Biochemist: What are we starting from, and how does the binder sit on its target, a DUF3168 domain-containing protein?

The target sequence is: MQDVYDYYFRLSKKSGYNTYDYLPPQSEKVKYPFVYIGNLEEIPSQTKTNLTGSVVLNIDCWGTPKQRLIISEMVERFFYASIGRVNTENYHFYGNAQQQSKRMQLDTSVPNSTLMRGMVTIELQIL

The starting minibinder, 64 residues long, is: DAVDEARDALFDFLDELFPEYMEAVEDDDDEREAELEAIRDTAYSILADLRVIADAEYRREHHQ

Here is the predicted structure of the unmutated complex.
Amino acid sequence: MQDVYDYYFRLSKKSGYNTYDYLPPQSEKVKYPFVYIGNLEEIPSQTKTNLTGSVVLNIDCWGTPKQRLIISEMVERFFYASIGRVNTENYHFYGNAQQQSKRMQLDTSVPNSTLMRGMVTIELQIL
Amino acid sequence: DAVDEARDALFDFLDELFPEYMEAVEDDDDEREAELEAIRDTAYSILADLRVIADAEYRREHHQ
Repeated sequence: MQDVYDYYFRLSKKSGYNTYDYLPPQSEKVKYPFVYIGNLEEIPSQTKTNLTGSVVLNIDCWGTPKQRLIISEMVERFFYASIGRVNTENYHFYGNAQQQSKRMQLDTSVPNSTLMRGMVTIELQIL
Repeated sequence: DAVDEARDALFDFLDELFPEYMEAVEDDDDEREAELEAIRDTAYSILADLRVIADAEYRREHHQ
């Protein structure tokens, strides 16, 4: 389901965001804010009610603590773009509002830095 | 189709506001920041309403 990854990577670039397909290391000079388009996971049908399965993608928006409201805006952009129909070159998807999630938190995992992290987990039903 | 075009236009509008929002935050312009947030919230409310229409159209197209 590379189509989904490409869809959100292009959406992030179109939105004017500084976009990475890898998490930049501390030694790299990174312009804040930035977006990391994370790993894509396919979830096969697990029940009789899920006929085709779904795709899950994690997106991180990173910034400084002062940029908290900017990061929140970026998170909202991805969140709302994932509700309803999502069509790619090879596949059609549908995003239920209740299946999308967003979270904001301060992150201290980078030495000598405190960062604002916005996390969006996107789940799209395969049609 | 027409609903998708309206959704795309609202997203384009929001994308045009983003640089202004970044500038307001960098300048500590709380009044402008609040103004842009109100505009953004209105646009997202409209997007929520368009979702209702799109869901109804999707069900009609795939009910058969």

Structural biologist: The binder has two helices joined by a loop, and it has no reliable placement on the target. All structures and changes in binding discussed here are computer predictions, with nothing measured in the lab. Each trial is compared with the baseline, meaning the best design so far.

Biochemist: Trial 1 is Y21L, in the binder's first helix. What happens?

Structural biologist: The modelled interface deteriorates. Leucine keeps a hydrophobic side chain but gives up the ring and hydroxyl. Neither version docks convincingly, so contacts cannot explain the difference.

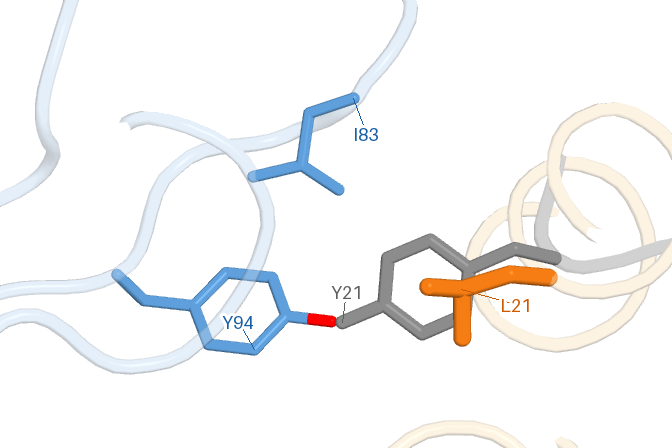
Y21L near target I83 and Y94, with the old binder overlaid on the new pose, the old side chain gray, the new one orange and target residues blue. The close-ups each come from a single predicted structure, whose polar contacts are dashed; a bond that most other predictions lack is treated as absent in the text.

Biochemist: And F11A, on the same helix, in trial 2?

Structural biologist: That makes the modelled interface deteriorate too. A large aromatic side chain shrinks to a methyl group, removing nonpolar surface, but the binder's position is uncertain both before and after.

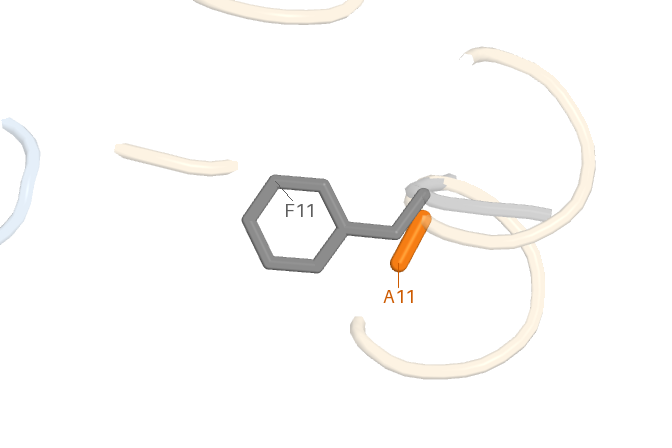
F11A, with the old binder overlaid on the new pose and no target residue near enough to draw.

Biochemist: Trial 3 combines a loop substitution with one in the second helix, D28W/D55T.

Structural biologist: With this pair, the modelled interface deteriorates. Two negative charges give way to a bulky indole and a small, branched polar side chain. There are no dependable contacts to compare, and neither substitution can be blamed alone.

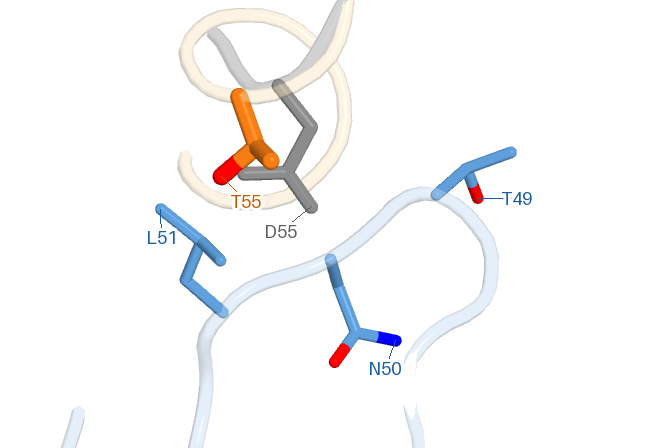
D55T near target T49, N50 and L51, with the old binder overlaid on the new pose.

Biochemist: What about D55L by itself, in trial 4?

Structural biologist: Again the modelled interface deteriorates. Leucine generally suits a helix better than aspartate does, yet the binder still finds no settled position, and the cause is unclear.

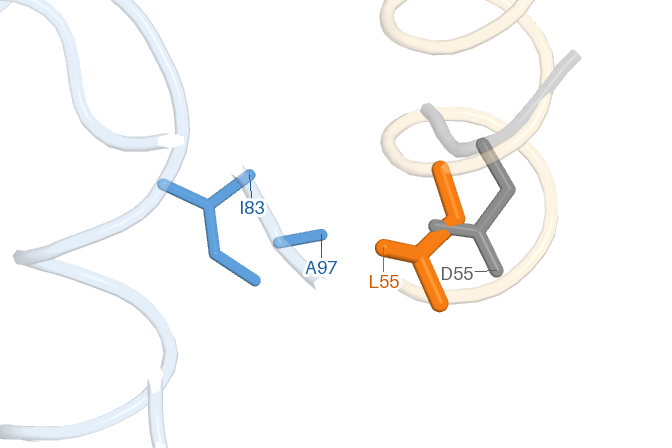
D55L near target I83 and A97, with the old binder overlaid on the new pose.

Biochemist: Trial 5 enlarges a ring in the first helix with F11W.

Structural biologist: The modelled interface deteriorates, with no trustworthy placement for either version. Phenylalanine ranks above both a smaller and a larger replacement, which may reflect a size preference, though no contacts establish that.

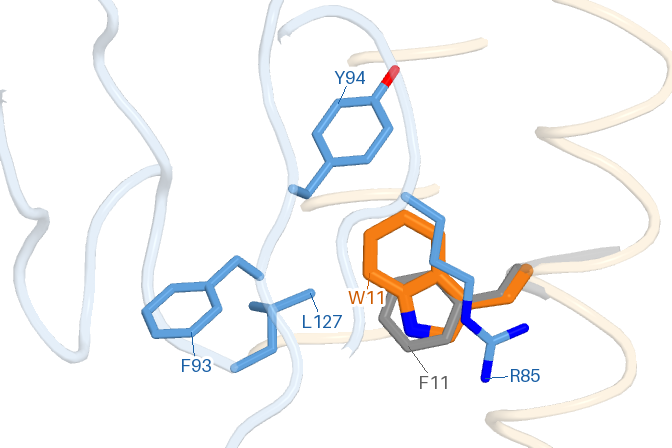
F11W near target R85, F93, Y94 and L127, with the old binder overlaid on the new pose.

Biochemist: How does the loop take D28P in trial 6?

Structural biologist: The result is a deterioration of the modelled interface. Proline removes a charge and restricts the backbone, but with the docking unresolved, I cannot say which matters.

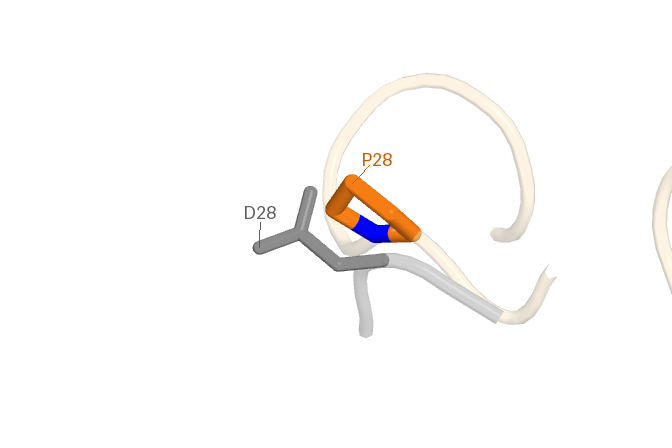
D28P, with the old binder overlaid on the new pose and no target residue within drawing distance.

Biochemist: Trial 7 makes two substitutions in the second helix, R40Y/Y44F.

Structural biologist: Together they cause the modelled interface to deteriorate. One trades a positive charge for an aromatic ring, and the other removes a hydroxyl. Their effects cannot be separated, and the placement remains uncertain. The starting design is still the baseline.

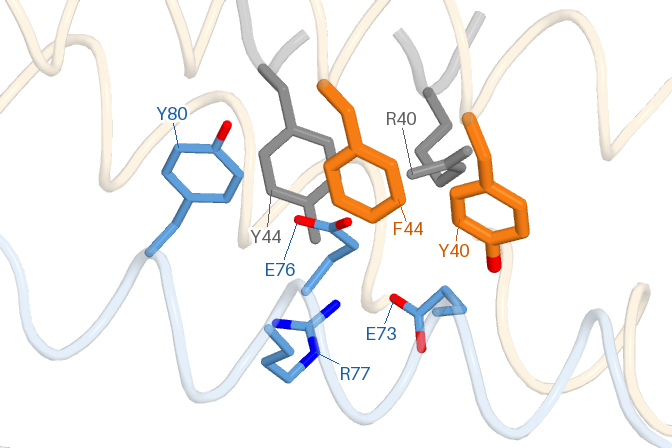
R40Y/Y44F with target E73, E76, R77 and Y80.

Biochemist: Trial 8 removes a hydroxyl farther along that helix, with Y58F.

Structural biologist: The modelled interface improves, and Y58F is carried forward. The binder now takes a defined position, with its F58 lying against target Y94 and L127. These aromatic and aliphatic neighbours plausibly suit a plain phenyl ring, whereas a hydroxyl is costly to bury without a partner. That is an inference, since the tyrosine version offers no reliable contacts for comparison.

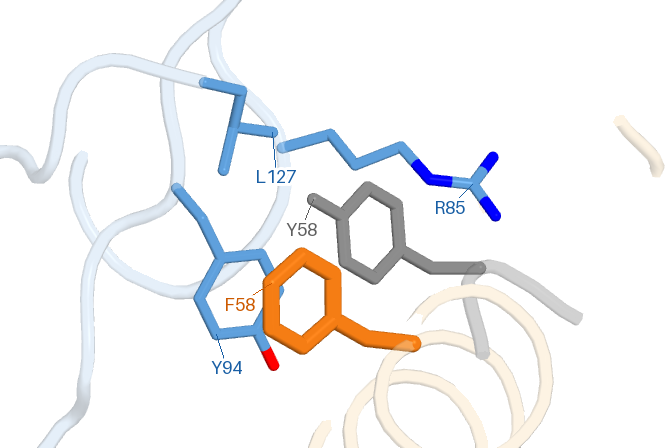
Y58F with target R85, Y94 and L127.

Biochemist: Trial 9 repeats Y21L on this new baseline. How does it fare?

Structural biologist: The modelled interface deteriorates sharply. In the baseline, binder Y21 rests against L69 and E73 on a target helix, and with leucine the binder loses its defined placement. The shorter side chain may be unable to cover the same surface. Tyrosine stays.

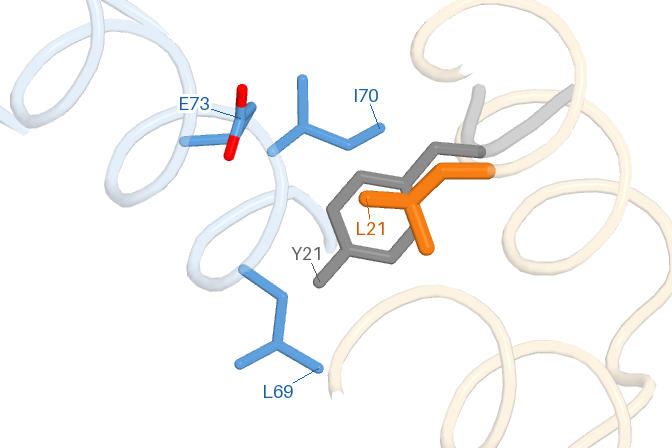
Y21L with target L69, I70 and E73, the variant overlaid on the earlier design's pose.

Biochemist: Trial 10 is D4Y, near the beginning of the first helix.

Structural biologist: Here the modelled interface improves greatly, and D4Y joins the baseline. Binder D4 has no consistent partner, whereas Y4 lies against target G84 and R85 and hydrogen bonds to the R85 backbone. Glycine leaves the main chain accessible, which probably suits a flat ring with a polar tip.

Other contacts shift as well. Binder L47 meets target Y80, binder R40 meets target S72, and the backbone of binder V25 hydrogen bonds to target K66. Binder F18 and R40 both lose their packing against target E73. Some of the benefit may therefore come from a change in overall seating.

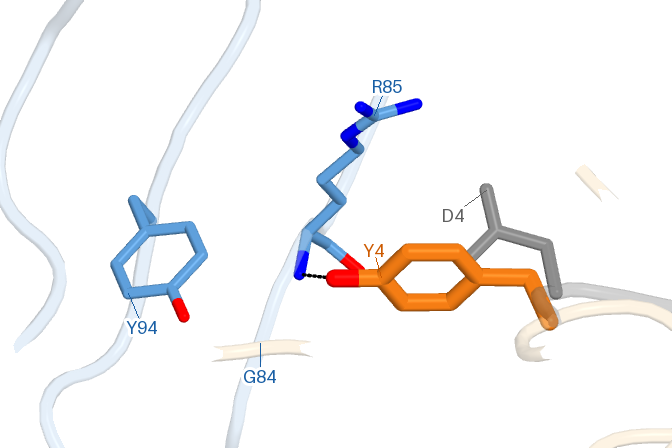
D4Y with target G84, R85 and Y94.

Biochemist: In trial 11, D1N/A54M alters the binder's N-terminus and second helix. What follows?

Structural biologist: An improvement in the modelled interface, so both are kept. Binder D1 has a salt bridge to target R85, while N1 makes no lasting contact. Binder A54 only grazes target Y94, while M54 makes a backbone hydrogen bond to it.

Elsewhere, binder R7 gains a hydrogen bond to the backbone of target I83, and binder Y21 gains packing against target L69. The backbone hydrogen bond to target K66 passes from binder V25 to E26, and V25 stops resting on target K66 and Q67. Neither substitution is isolated, and a backbone bond does not show that methionine's side chain is needed.

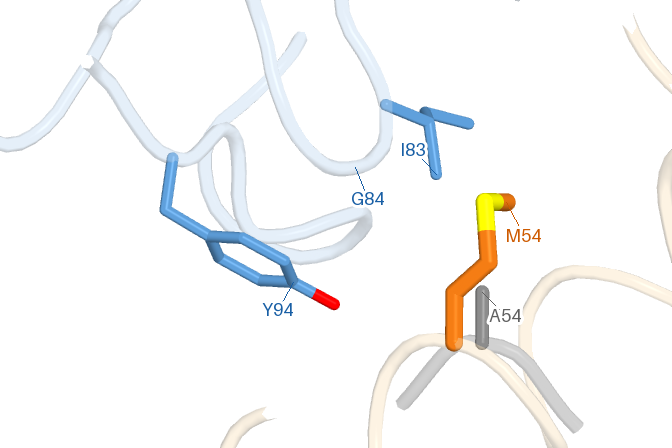
A54M with target I83, G84 and Y94.

Biochemist: Trial 12 replaces two aromatics on the second helix, Y44R/F58V.

Structural biologist: The modelled interface deteriorates severely, and the pair is dropped. Binder Y44 lies across target E73, E76, R77 and Y80, hydrogen bonding to E73 and the R77 backbone, while binder F58 covers target Y94 and L127. The variant has no dependable placement. Arginine might pair with the glutamates, but it would also approach the positive R77, and valine has less reach than phenylalanine. Either or both could be responsible.

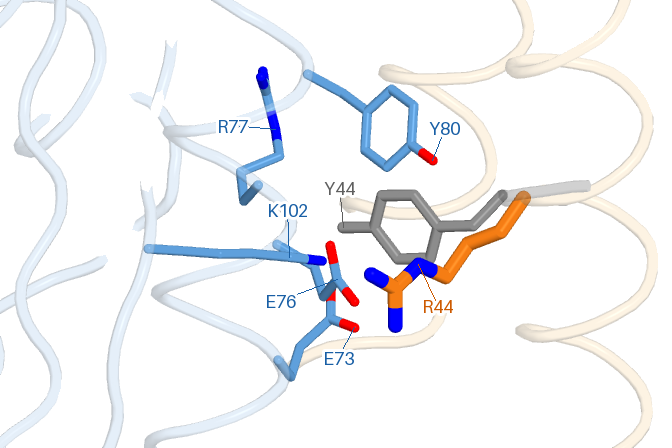
Y44R with target E73, E76, R77, Y80 and K102, the variant overlaid on the earlier design's pose.

Biochemist: Trial 13 puts aspartate back in the first helix with Y4D.

Structural biologist: That brings a large deterioration in the modelled interface, so Y4 stays. This time binder D4 forms a salt bridge with target R85, but the packing against G84 and R85 and the hydrogen bond to the R85 backbone are gone. An attractive charge pair apparently cannot replace the fit of the tyrosine, in agreement with trial 10.

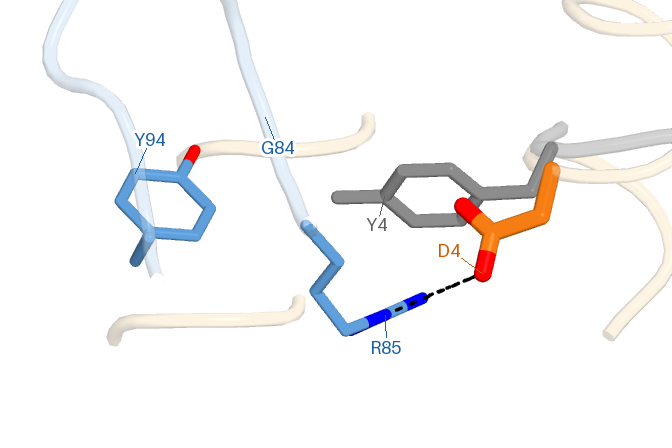
Y4D with target G84, R85 and Y94.

Biochemist: What does F58R do to the second helix's contacts in trial 14?

Structural biologist: The modelled interface deteriorates steeply. The ring that sits against target Y94 and L127 is lost, and the binder can no longer be placed reliably. Since tyrosine also ranks below phenylalanine, this patch seems to prefer a nonpolar side chain to one with a polar or charged end. F58 is retained.

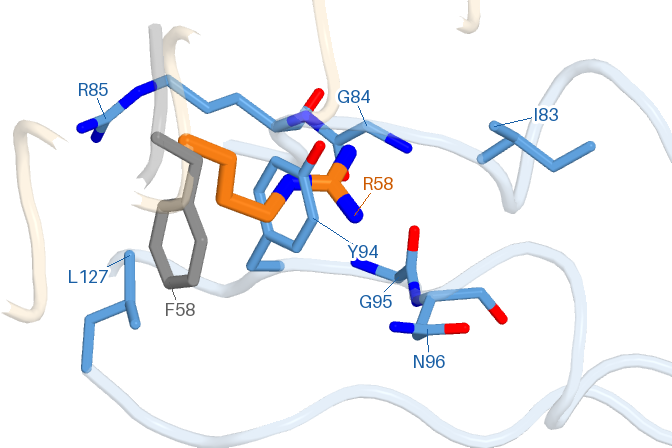
F58R with target I83, G84, R85, Y94, G95, N96 and L127, the variant overlaid on the earlier design's pose.

Biochemist: Trial 15 is L14E, midway along the first helix.

Structural biologist: There the modelled interface deteriorates greatly, and leucine stays. Binder L14 only brushes target E73, so lost contact hardly explains why the variant has no settled position. Glutamate could repel E73, or it could disturb the hydrophobic packing between the binder's own helices.

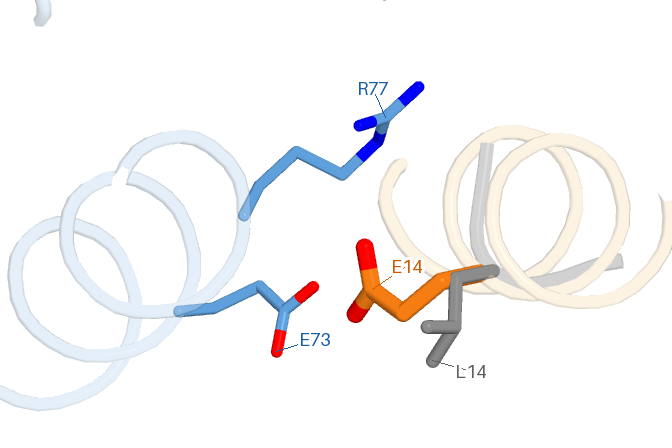
L14E with target E73 and R77, the variant overlaid on the earlier design's pose.

Biochemist: One helical turn along, trial 16 makes F18R.

Structural biologist: The modelled interface deteriorates by a wide margin, leaving the baseline as it is. Binder F18 nestles among target Y17, I70, E73 and M74, whereas R18 merely skims target S15 and Y17. Binder D15 also loses its hydrogen bond and packing with target S15, and binder Y21 comes off target E73. Despite the nearby glutamate, this site is largely hydrophobic and probably needs a ring to fill it.

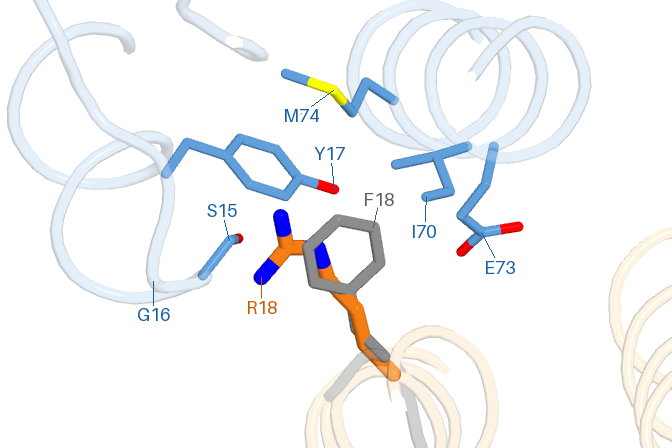
F18R with target S15, G16, Y17, I70, E73 and M74.

Biochemist: Trial 17 shortens a side chain in the second helix with R51S.

Structural biologist: The modelled interface improves, and R51S is carried forward. Binder R51 lies against target I83 and A97, while S51 touches only I83. Binder V25 regains its packing against target K66 and Q67, and binder E37 meets target L69. Meanwhile, binder R7 loses a hydrogen bond to the target R85 backbone, binder E26 loses its backbone bond to target K66, and binder R40 loses packing against target E73.

Removing a bulky, charged group from beside nonpolar residues may let the helices settle better, although such mixed contact changes do not single out a cause.

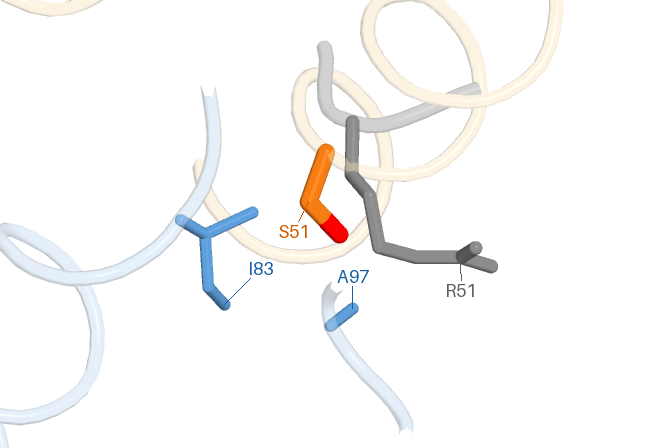
R51S with target I83 and A97.

Biochemist: Which design ranks best overall?

Structural biologist: The one from trial 17, which carries D1N/D4Y/R51S/A54M/Y58F. Its modelled interface improves greatly over the start and is predicted with confidence.

Its sequence is: NAVYEARDALFDFLDELFPEYMEAVEDDDDEREAELEAIRDTAYSILADLSVIMDAEFRREHHQ

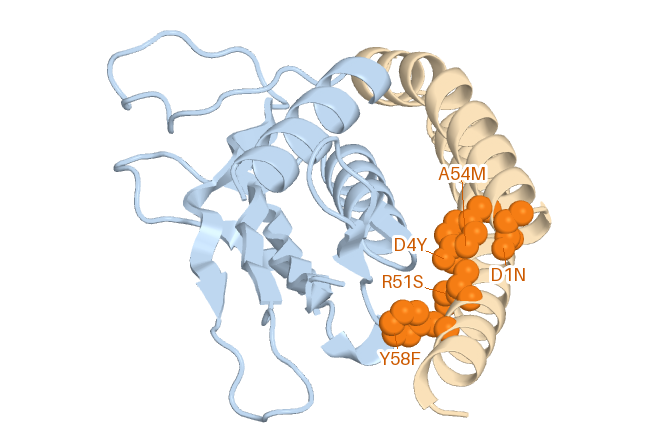
The whole final complex, with the target pale blue, the binder pale orange and the side chains that differ from the start as orange spheres.

Biochemist: So what does this target want from a binder?

Structural biologist: The predictions favor aromatic side chains spread along both helices. The clearest cases are tyrosine at binder position 4 against target G84 and R85, phenylalanine at 18 among target Y17, I70 and M74, tyrosine at 21 against target E73, and phenylalanine at 58 against target Y94 and L127. Binder F11 covers target R77, Y80 and A81, and binder Y44 adds packing and hydrogen bonds on the same target helix. Their support is weaker, because F11 is varied only without a reliable placement and Y44 only alongside other substitutions.

Salt bridges surround these rings in the model, joining binder D15 to target R77, binder D28 to target K66, binder R40 to target E73, and binder E61 to target R85. Binder D55 hydrogen bonds to target Y94 and the A97 backbone. The predictions also favor a small serine over arginine at binder position 51 and leucine over glutamate at 14, while N1 and M54 are supported only as a pair.

They disfavor shrinking the interface rings, putting charge at binder positions 14, 18 or 58, and trading a well-seated tyrosine for a salt bridge.